# Mutating a minibinder against dephospho-CoA kinase

The target was dephospho-CoA kinase from Tissierellia.

Target sequence: MQNRKIVITGEIASGKSTVSKFIRKCGYPVFDADFYAKKIMESPEISGEIFDKFGIYYGTKEFKADMFKNEELRDFVDRVVYKRLYTFFSNVNCGTVFFEIPLYFESIDAARKSKFIPDYVLYVAANKNIRHRRMRCVRKMTKREILEREKYFLDANYKEDMSDYVIKNCGSMNLLIKNTRKFLDEEIKKAY

Starting binder sequence: QKRKSKIIELRALAQFIKEFGFDFEKTNSLLRRDLESLSDDEIDYFLNLFEDFLDDFFFRRRR

Co-folded model of the target and the binder:
Amino acid sequence: MQNRKIVITGEIASGKSTVSKFIRKCGYPVFDADFYAKKIMESPEISGEIFDKFGIYYGTKEFKADMFKNEELRDFVDRVVYKRLYTFFSNVNCGTVFFEIPLYFESIDAARKSKFIPDYVLYVAANKNIRHRRMRCVRKMTKREILEREKYFLDANYKEDMSDYVIKNCGSMNLLIKNTRKFLDEEIKKAY
Amino acid sequence: QKRKSKIIELRALAQFIKEFGFDFEKTNSLLRRDLESLSDDEIDYFLNLFEDFLDDFFFRRRR
């Protein structure tokens, strides 16, 4: 079995999790970067370092508030957590494996430094207006919070251009799943 | 195929728990076993056990 690492990325509220869940149902292992990054931050070693440097614990209201206003905390978490995450992911070498990593392009220097080199990058794209509506209406984000979150993200068109394949989510779950199956058939299974 | 994928995820999850210092005694006993010999029910049991342990770990430390 040939080992391949495939990244699933995309904009906030683009439908990445739907794509990832379908890929897992098709029999591929899928590793969720948000899950593992959270558990790294909660680990005794990393939560201890955060407390030692900043006097706060991960997951508190104080931590969440400081992540948005404290550049030093944000830089520490991004540097330390992503290094450990990508080191862990780089050691998963068991056939074709998918990694759902929303901030892949924003953290690509950490990926390279940790020797996580994906063989393929899949980008899940959705209409900007639909994504922002989901952020306001479902996630209850203010317009200011959306703008603050997005100023740290790279341009979506740039990320699409740097990806190996783009799945467009036009709002239909059935079409999104059909396009994900097409991706698997054309790009993943063709080696056999 | 689906079974093989679950075994890959289970091994990685157990290794993650060990690497990051979560002191869970069942992790070492699982990693000593031949995971390919587990029944489908055992695989699901261990996946749920380890996921529940990690979810509860944060809650217990923050009480």

However plausible they seem, all structures and binding effects here were computed, not measured.

Mutant 1. With I to V at position 8, E to Y at position 9 and F to V at position 58, predicted binding suffered. In the starting binder, I8 lay against target P29 and C94, F58 touched target E42, and E9 paired with target R24 and hydrogen-bonded to the V30 backbone. The mutant could not be placed reliably, perhaps because tyrosine lacks the charge for that salt bridge.

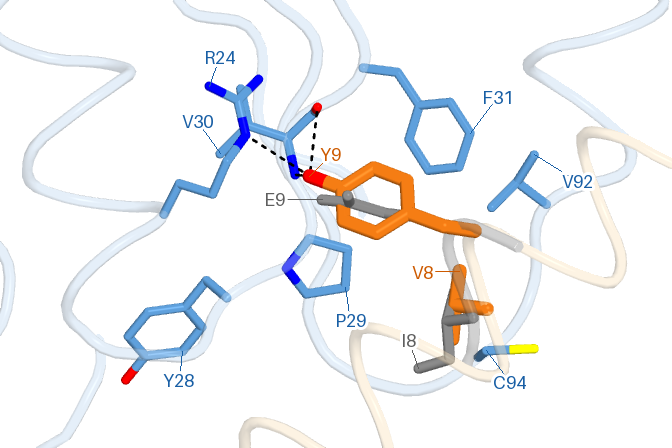
Binder E9 to Y and I8 to V near target R24, P29 and V30, with old side chains gray, new ones orange and target residues blue. Dashes in these pictures mark polar contacts in a single prediction; the text follows the consensus of the predictions, so the two can differ.

Mutant 2. For I to Y at position 8 and D to F at position 55, the computed strength of binding shrank sharply. No dependable complex emerged. Tyrosine may have crowded target P29 and C94, and phenylalanine could not reproduce the salt bridge from binder D55 to target K39.

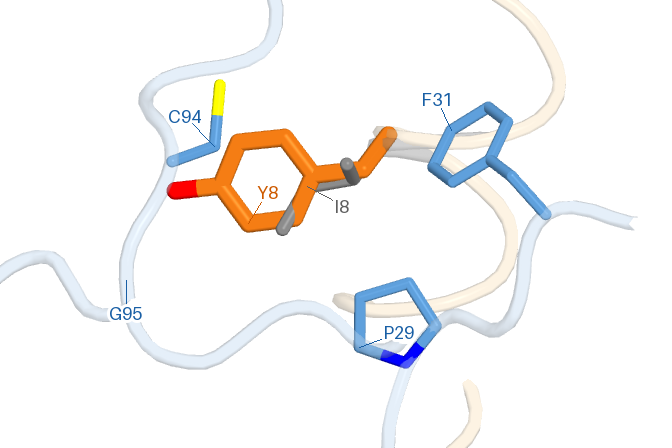
Binder I8 to Y, overlaid on the earlier pose, near target P29, F31 and C94.

Mutant 3. Swapping K to I at position 2 and F to E at position 58 gave a much stronger predicted binder, which became the working design. Binder I2 only grazed target K25 and G27, and E58 gave up the contact with target E42, while binder I8 newly reached target F31. These small changes did not explain so large a gain.

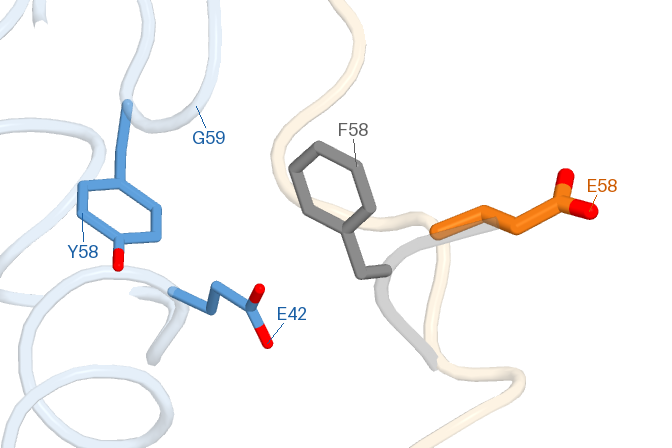
Binder F58 to E near target E42, Y58 and G59.

Mutant 4. Relative to the working design, F to W at position 16 with R to L at position 62 was predicted to bind far worse. Binder F16 had nestled among target Y36, K39, I40 and F88, whereas R62 had no lasting partner. The mutant's placement was uncertain, possibly because tryptophan fitted that pocket poorly.

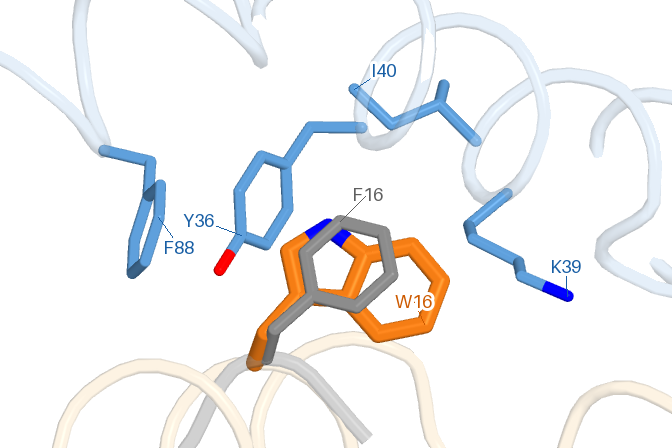
Binder F16 to W among target Y36, K39, I40 and F88.

Mutant 5. Changing Q to I at position 1, A to Y at position 12 and L to A at position 54 brought a predicted affinity loss. Binder I1 stayed against target G27, and Y12 reached beyond target F31 to V92, C94 and the N93 backbone. However, A54 lost leucine's hold on target F35 and K39, and the binder shifted, breaking its salt bridge to K39.

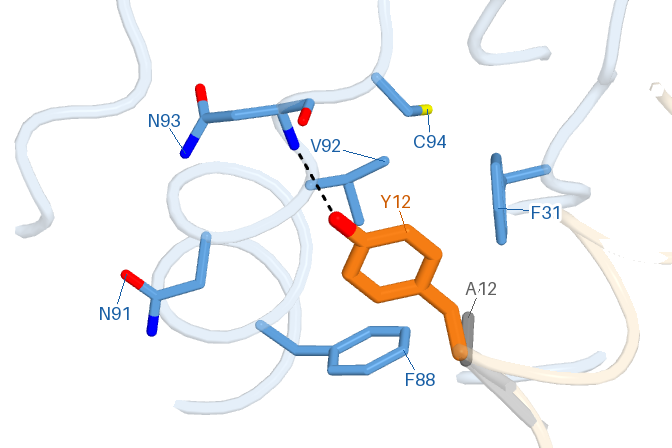
Binder A12 to Y near target F31, V92, N93 and C94.

Mutant 6. With F to I at position 16, F to W at position 20 and R to Y at position 60, predicted binding suffered badly. Binder R60 had been unengaged, but F16 and F20, both in the first helix, had shared target I40, with F20 also touching R84. No trustworthy arrangement was found, suggesting that this hydrophobic patch was sensitive to shape.

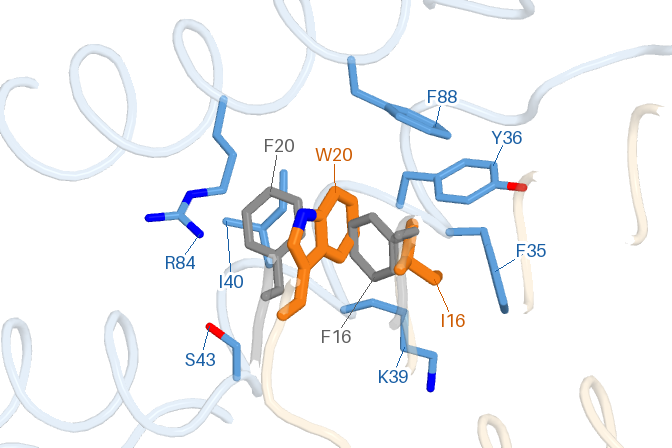
Binder F16 to I and F20 to W near target Y36, I40, R84 and F88.

Mutant 7. For L to W at position 13, D to W at position 55 and F to L at position 59, expected binding strength fell steeply. Binder W13 added a hydrogen bond to its existing target partner, Y36, and position 59 stayed unengaged. W55 traded the salt bridge with target K39 for contact with F35, and binder I8 and F57 lost target F31 and P44, respectively. The new contacts apparently could not compensate.

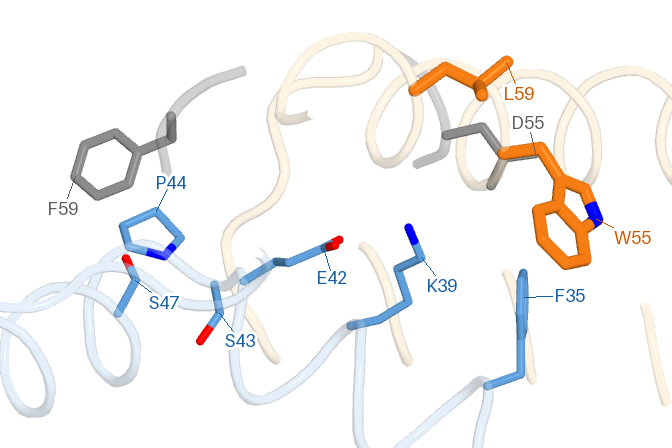
Binder D55 to W and F59 to L near target F35, K39 and P44.

Mutant 8. Swapping Q to Y at position 1 and A to W at position 12 left a weaker predicted binder. Binder Y1 still met target G27, and W12 extended beyond target F31 to F88, N91 and V92. The contacts did not explain the decline, but a large ring at position 12 had again brought no overall benefit.

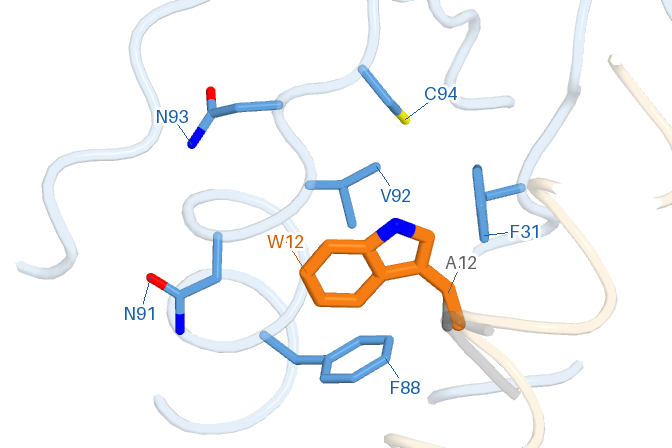
Binder A12 to W near target F31, F88, N91 and V92.

Mutant 9. Against the working design, I to M at position 8 with F to A at position 20 was modelled as binding much worse. The complex was unresolved. Flexible methionine may have fitted target P29, F31 and C94 less snugly, while alanine removed the ring that had covered target I40 and R84.

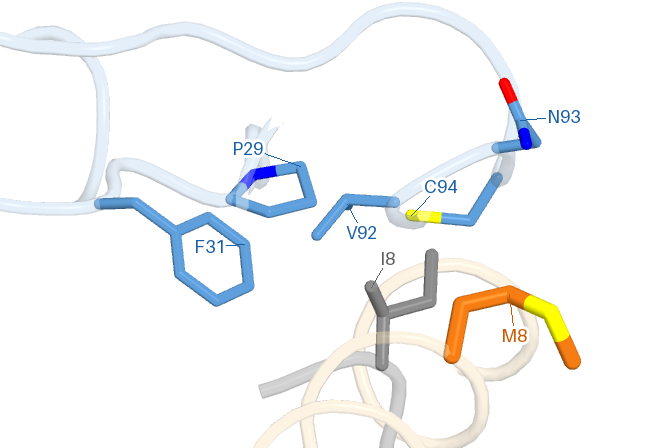
Binder I8 to M near target P29, F31 and C94.

Mutant 10. Changing E to R at position 9 and E to Y at position 19 brought a large predicted affinity loss. Binder R9 put a positive charge beside target R24, probably turning attraction into repulsion. Y19 lost only glutamate's faint contact with target R84 and F88.

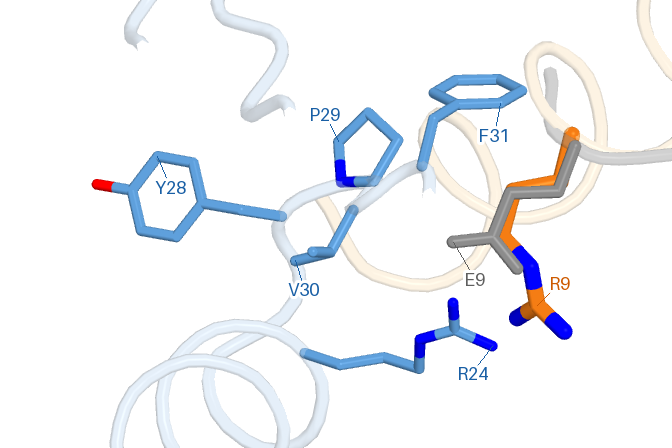
Binder E9 to R near target R24, P29 and V30.

Mutant 11. With F to V at position 16 and E to M at position 19, computed binding suffered severely. No clear docking emerged. Binder E19 had been peripheral, so the likelier cause was valine failing to fill the space among target Y36, K39, I40 and F88.

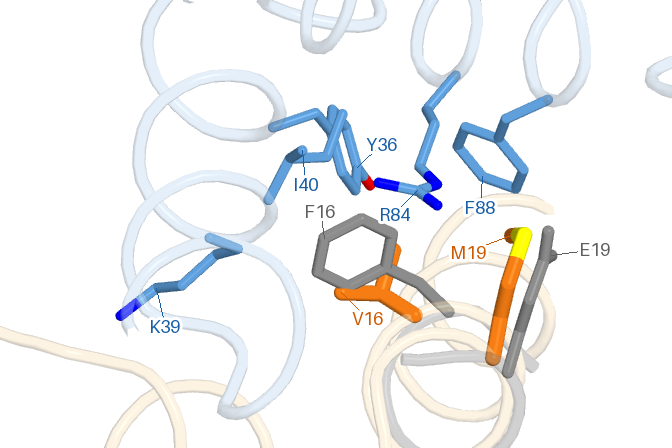
Binder F16 to V and E19 to M near target Y36, I40, R84 and F88.

Mutant 12. For Q to G at position 1 and D to N at position 55, predicted binding strength grew, and this became the working design. Binder G1 merely brushed target G27. N55, in the third helix, replaced the salt bridge to target K39 with a hydrogen bond, suggesting that a neutral polar partner sufficed. Neither mutation was tested alone.

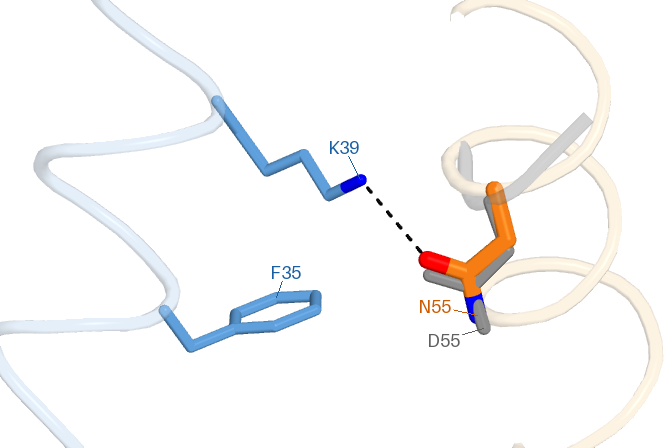
Binder D55 to N near target F35 and K39.

Mutant 13. Swapping I to M at position 2, E to D at position 9 and R to W at position 62 gave a weaker predicted binder. Binder M2 settled against target K25, and W62 lost a glancing contact with target Y58 and G59. D9 kept the salt bridge to target R24 but lost P29 and the V30 backbone, probably because aspartate is shorter.

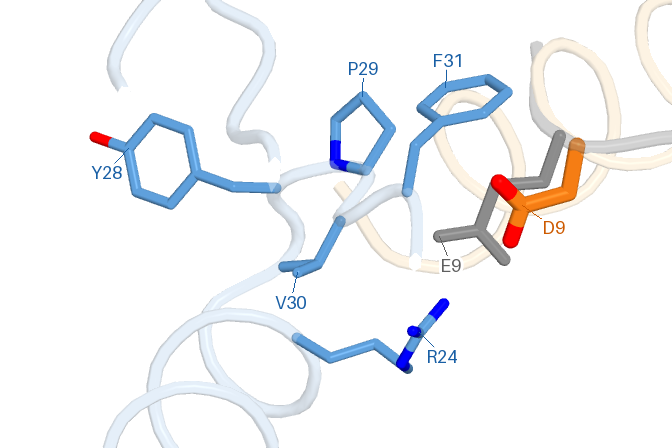
Binder E9 to D near target R24, P29 and V30.

Mutant 14. Relative to the working design, F to I at position 20 with N to A at position 55 was expected to bind far worse. Its position on the target was uncertain. Isoleucine lacked the flat ring that had met target I40 and R84, and alanine's side chain could not hydrogen-bond to target K39; either might have mattered.

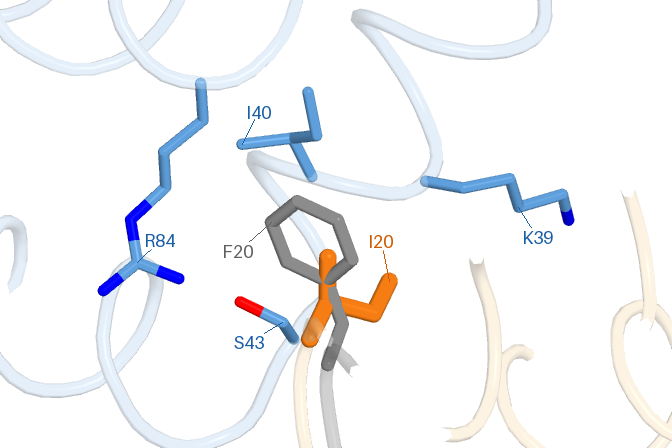
Binder F20 to I near target I40, S43 and R84.

Mutant 15. Changing S to V at position 5 and I to R at position 8 brought a large predicted affinity loss. The binder moved: V5 lost serine's hydrogen bond to the target G27 backbone, and R8 left target P29 and F31 for N3 and N93. Binder E19 gained a salt bridge to target R84, but E9 lost R24, P29 and V30, probably a poor trade.

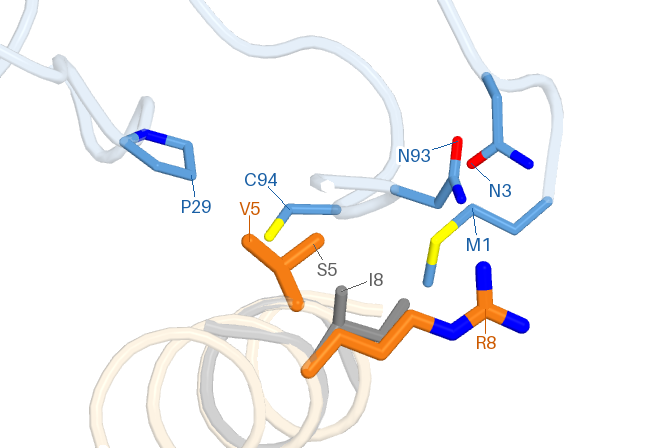
Binder I8 to R and S5 to V near target N3, P29 and C94, with the old binder overlaid on the new pose.

Mutant 16. With G to M at position 1 and S to A at position 5, predicted binding was essentially unaffected, and the working design stayed. Binder M1 only skimmed target G27. A5 still rested on target Y28 and P29, so serine's hydrogen bond to G27 appeared dispensable.

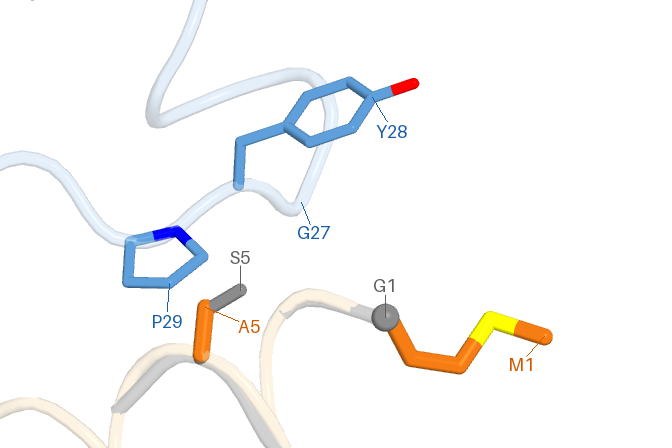
Binder S5 to A and G1 to M near target G27, Y28 and P29.

Mutant 17. For E to A at position 9 and R to D at position 62, modelled binding strength dropped sharply. Binder D62 had no lasting partner, and A9 touched target P29 and F31 without bonding to R24 or V30. The binder slid, pulling its I8 and A12 off target F31, which suggested that glutamate had anchored the helix.

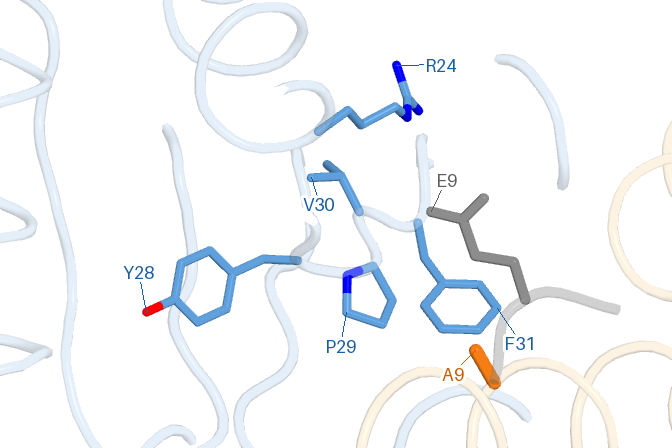
Binder E9 to A near target R24, V30 and F31.

Mutant 18. Swapping S to A at position 5, F to Y at position 46 and E to V at position 51 gave a stronger predicted binder, which became the working design. Binder A5 again kept target Y28 and P29, while binder F20 gained target S43 and binder F22 gained P44. Positions 46 and 51, in the third helix, had no persistent target contact before or after, so any contribution was presumably indirect.

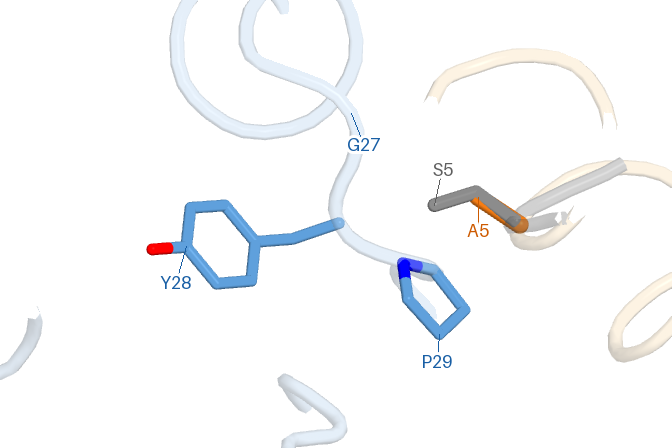
Binder S5 to A near target G27, Y28 and P29.

Mutant 18 was the best design, with a confidently modelled interface and far better predicted binding than the start. It carried G1, I2, A5, Y46, V51, N55 and E58.

Final binder sequence: GIRKAKIIELRALAQFIKEFGFDFEKTNSLLRRDLESLSDDEIDYYLNLFVDFLNDFEFRRRR

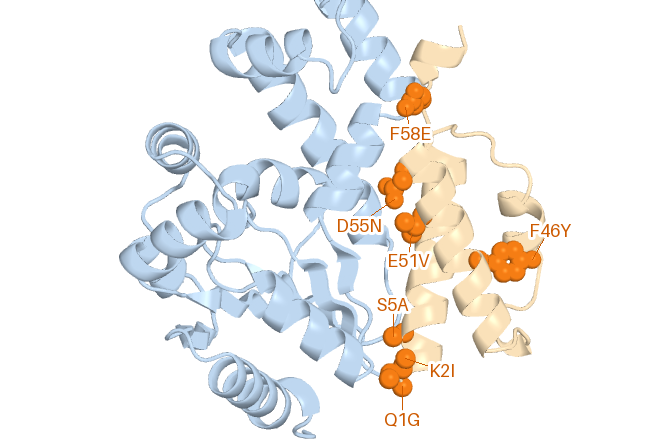
The final complex, with the target pale blue, the binder pale orange and side chains changed from the start as orange spheres.

The predictions favored a binder whose first helix combined a charged anchor with well-fitted hydrophobic side chains. Glutamate at position 9 had both the charge for target R24 and the reach for the V30 backbone. Isoleucine at 8 suited target P29, F31 and C94, and phenylalanines at 16 and 20 covered the patch around target Y36, I40, R84 and F88. Small residues sufficed at 5 and 12, and leucine at 13 met target Y36. From the third helix, target K39 was served by leucine at 54 and a polar partner, asparagine or aspartate, at 55.

The predictions disfavored a positive charge facing target R24, large rings at binder position 12, nonpolar residues at 55, and every replacement tried at 8, 9, 16 and 20. Because mutations always came in groups, these preferences remained inferences.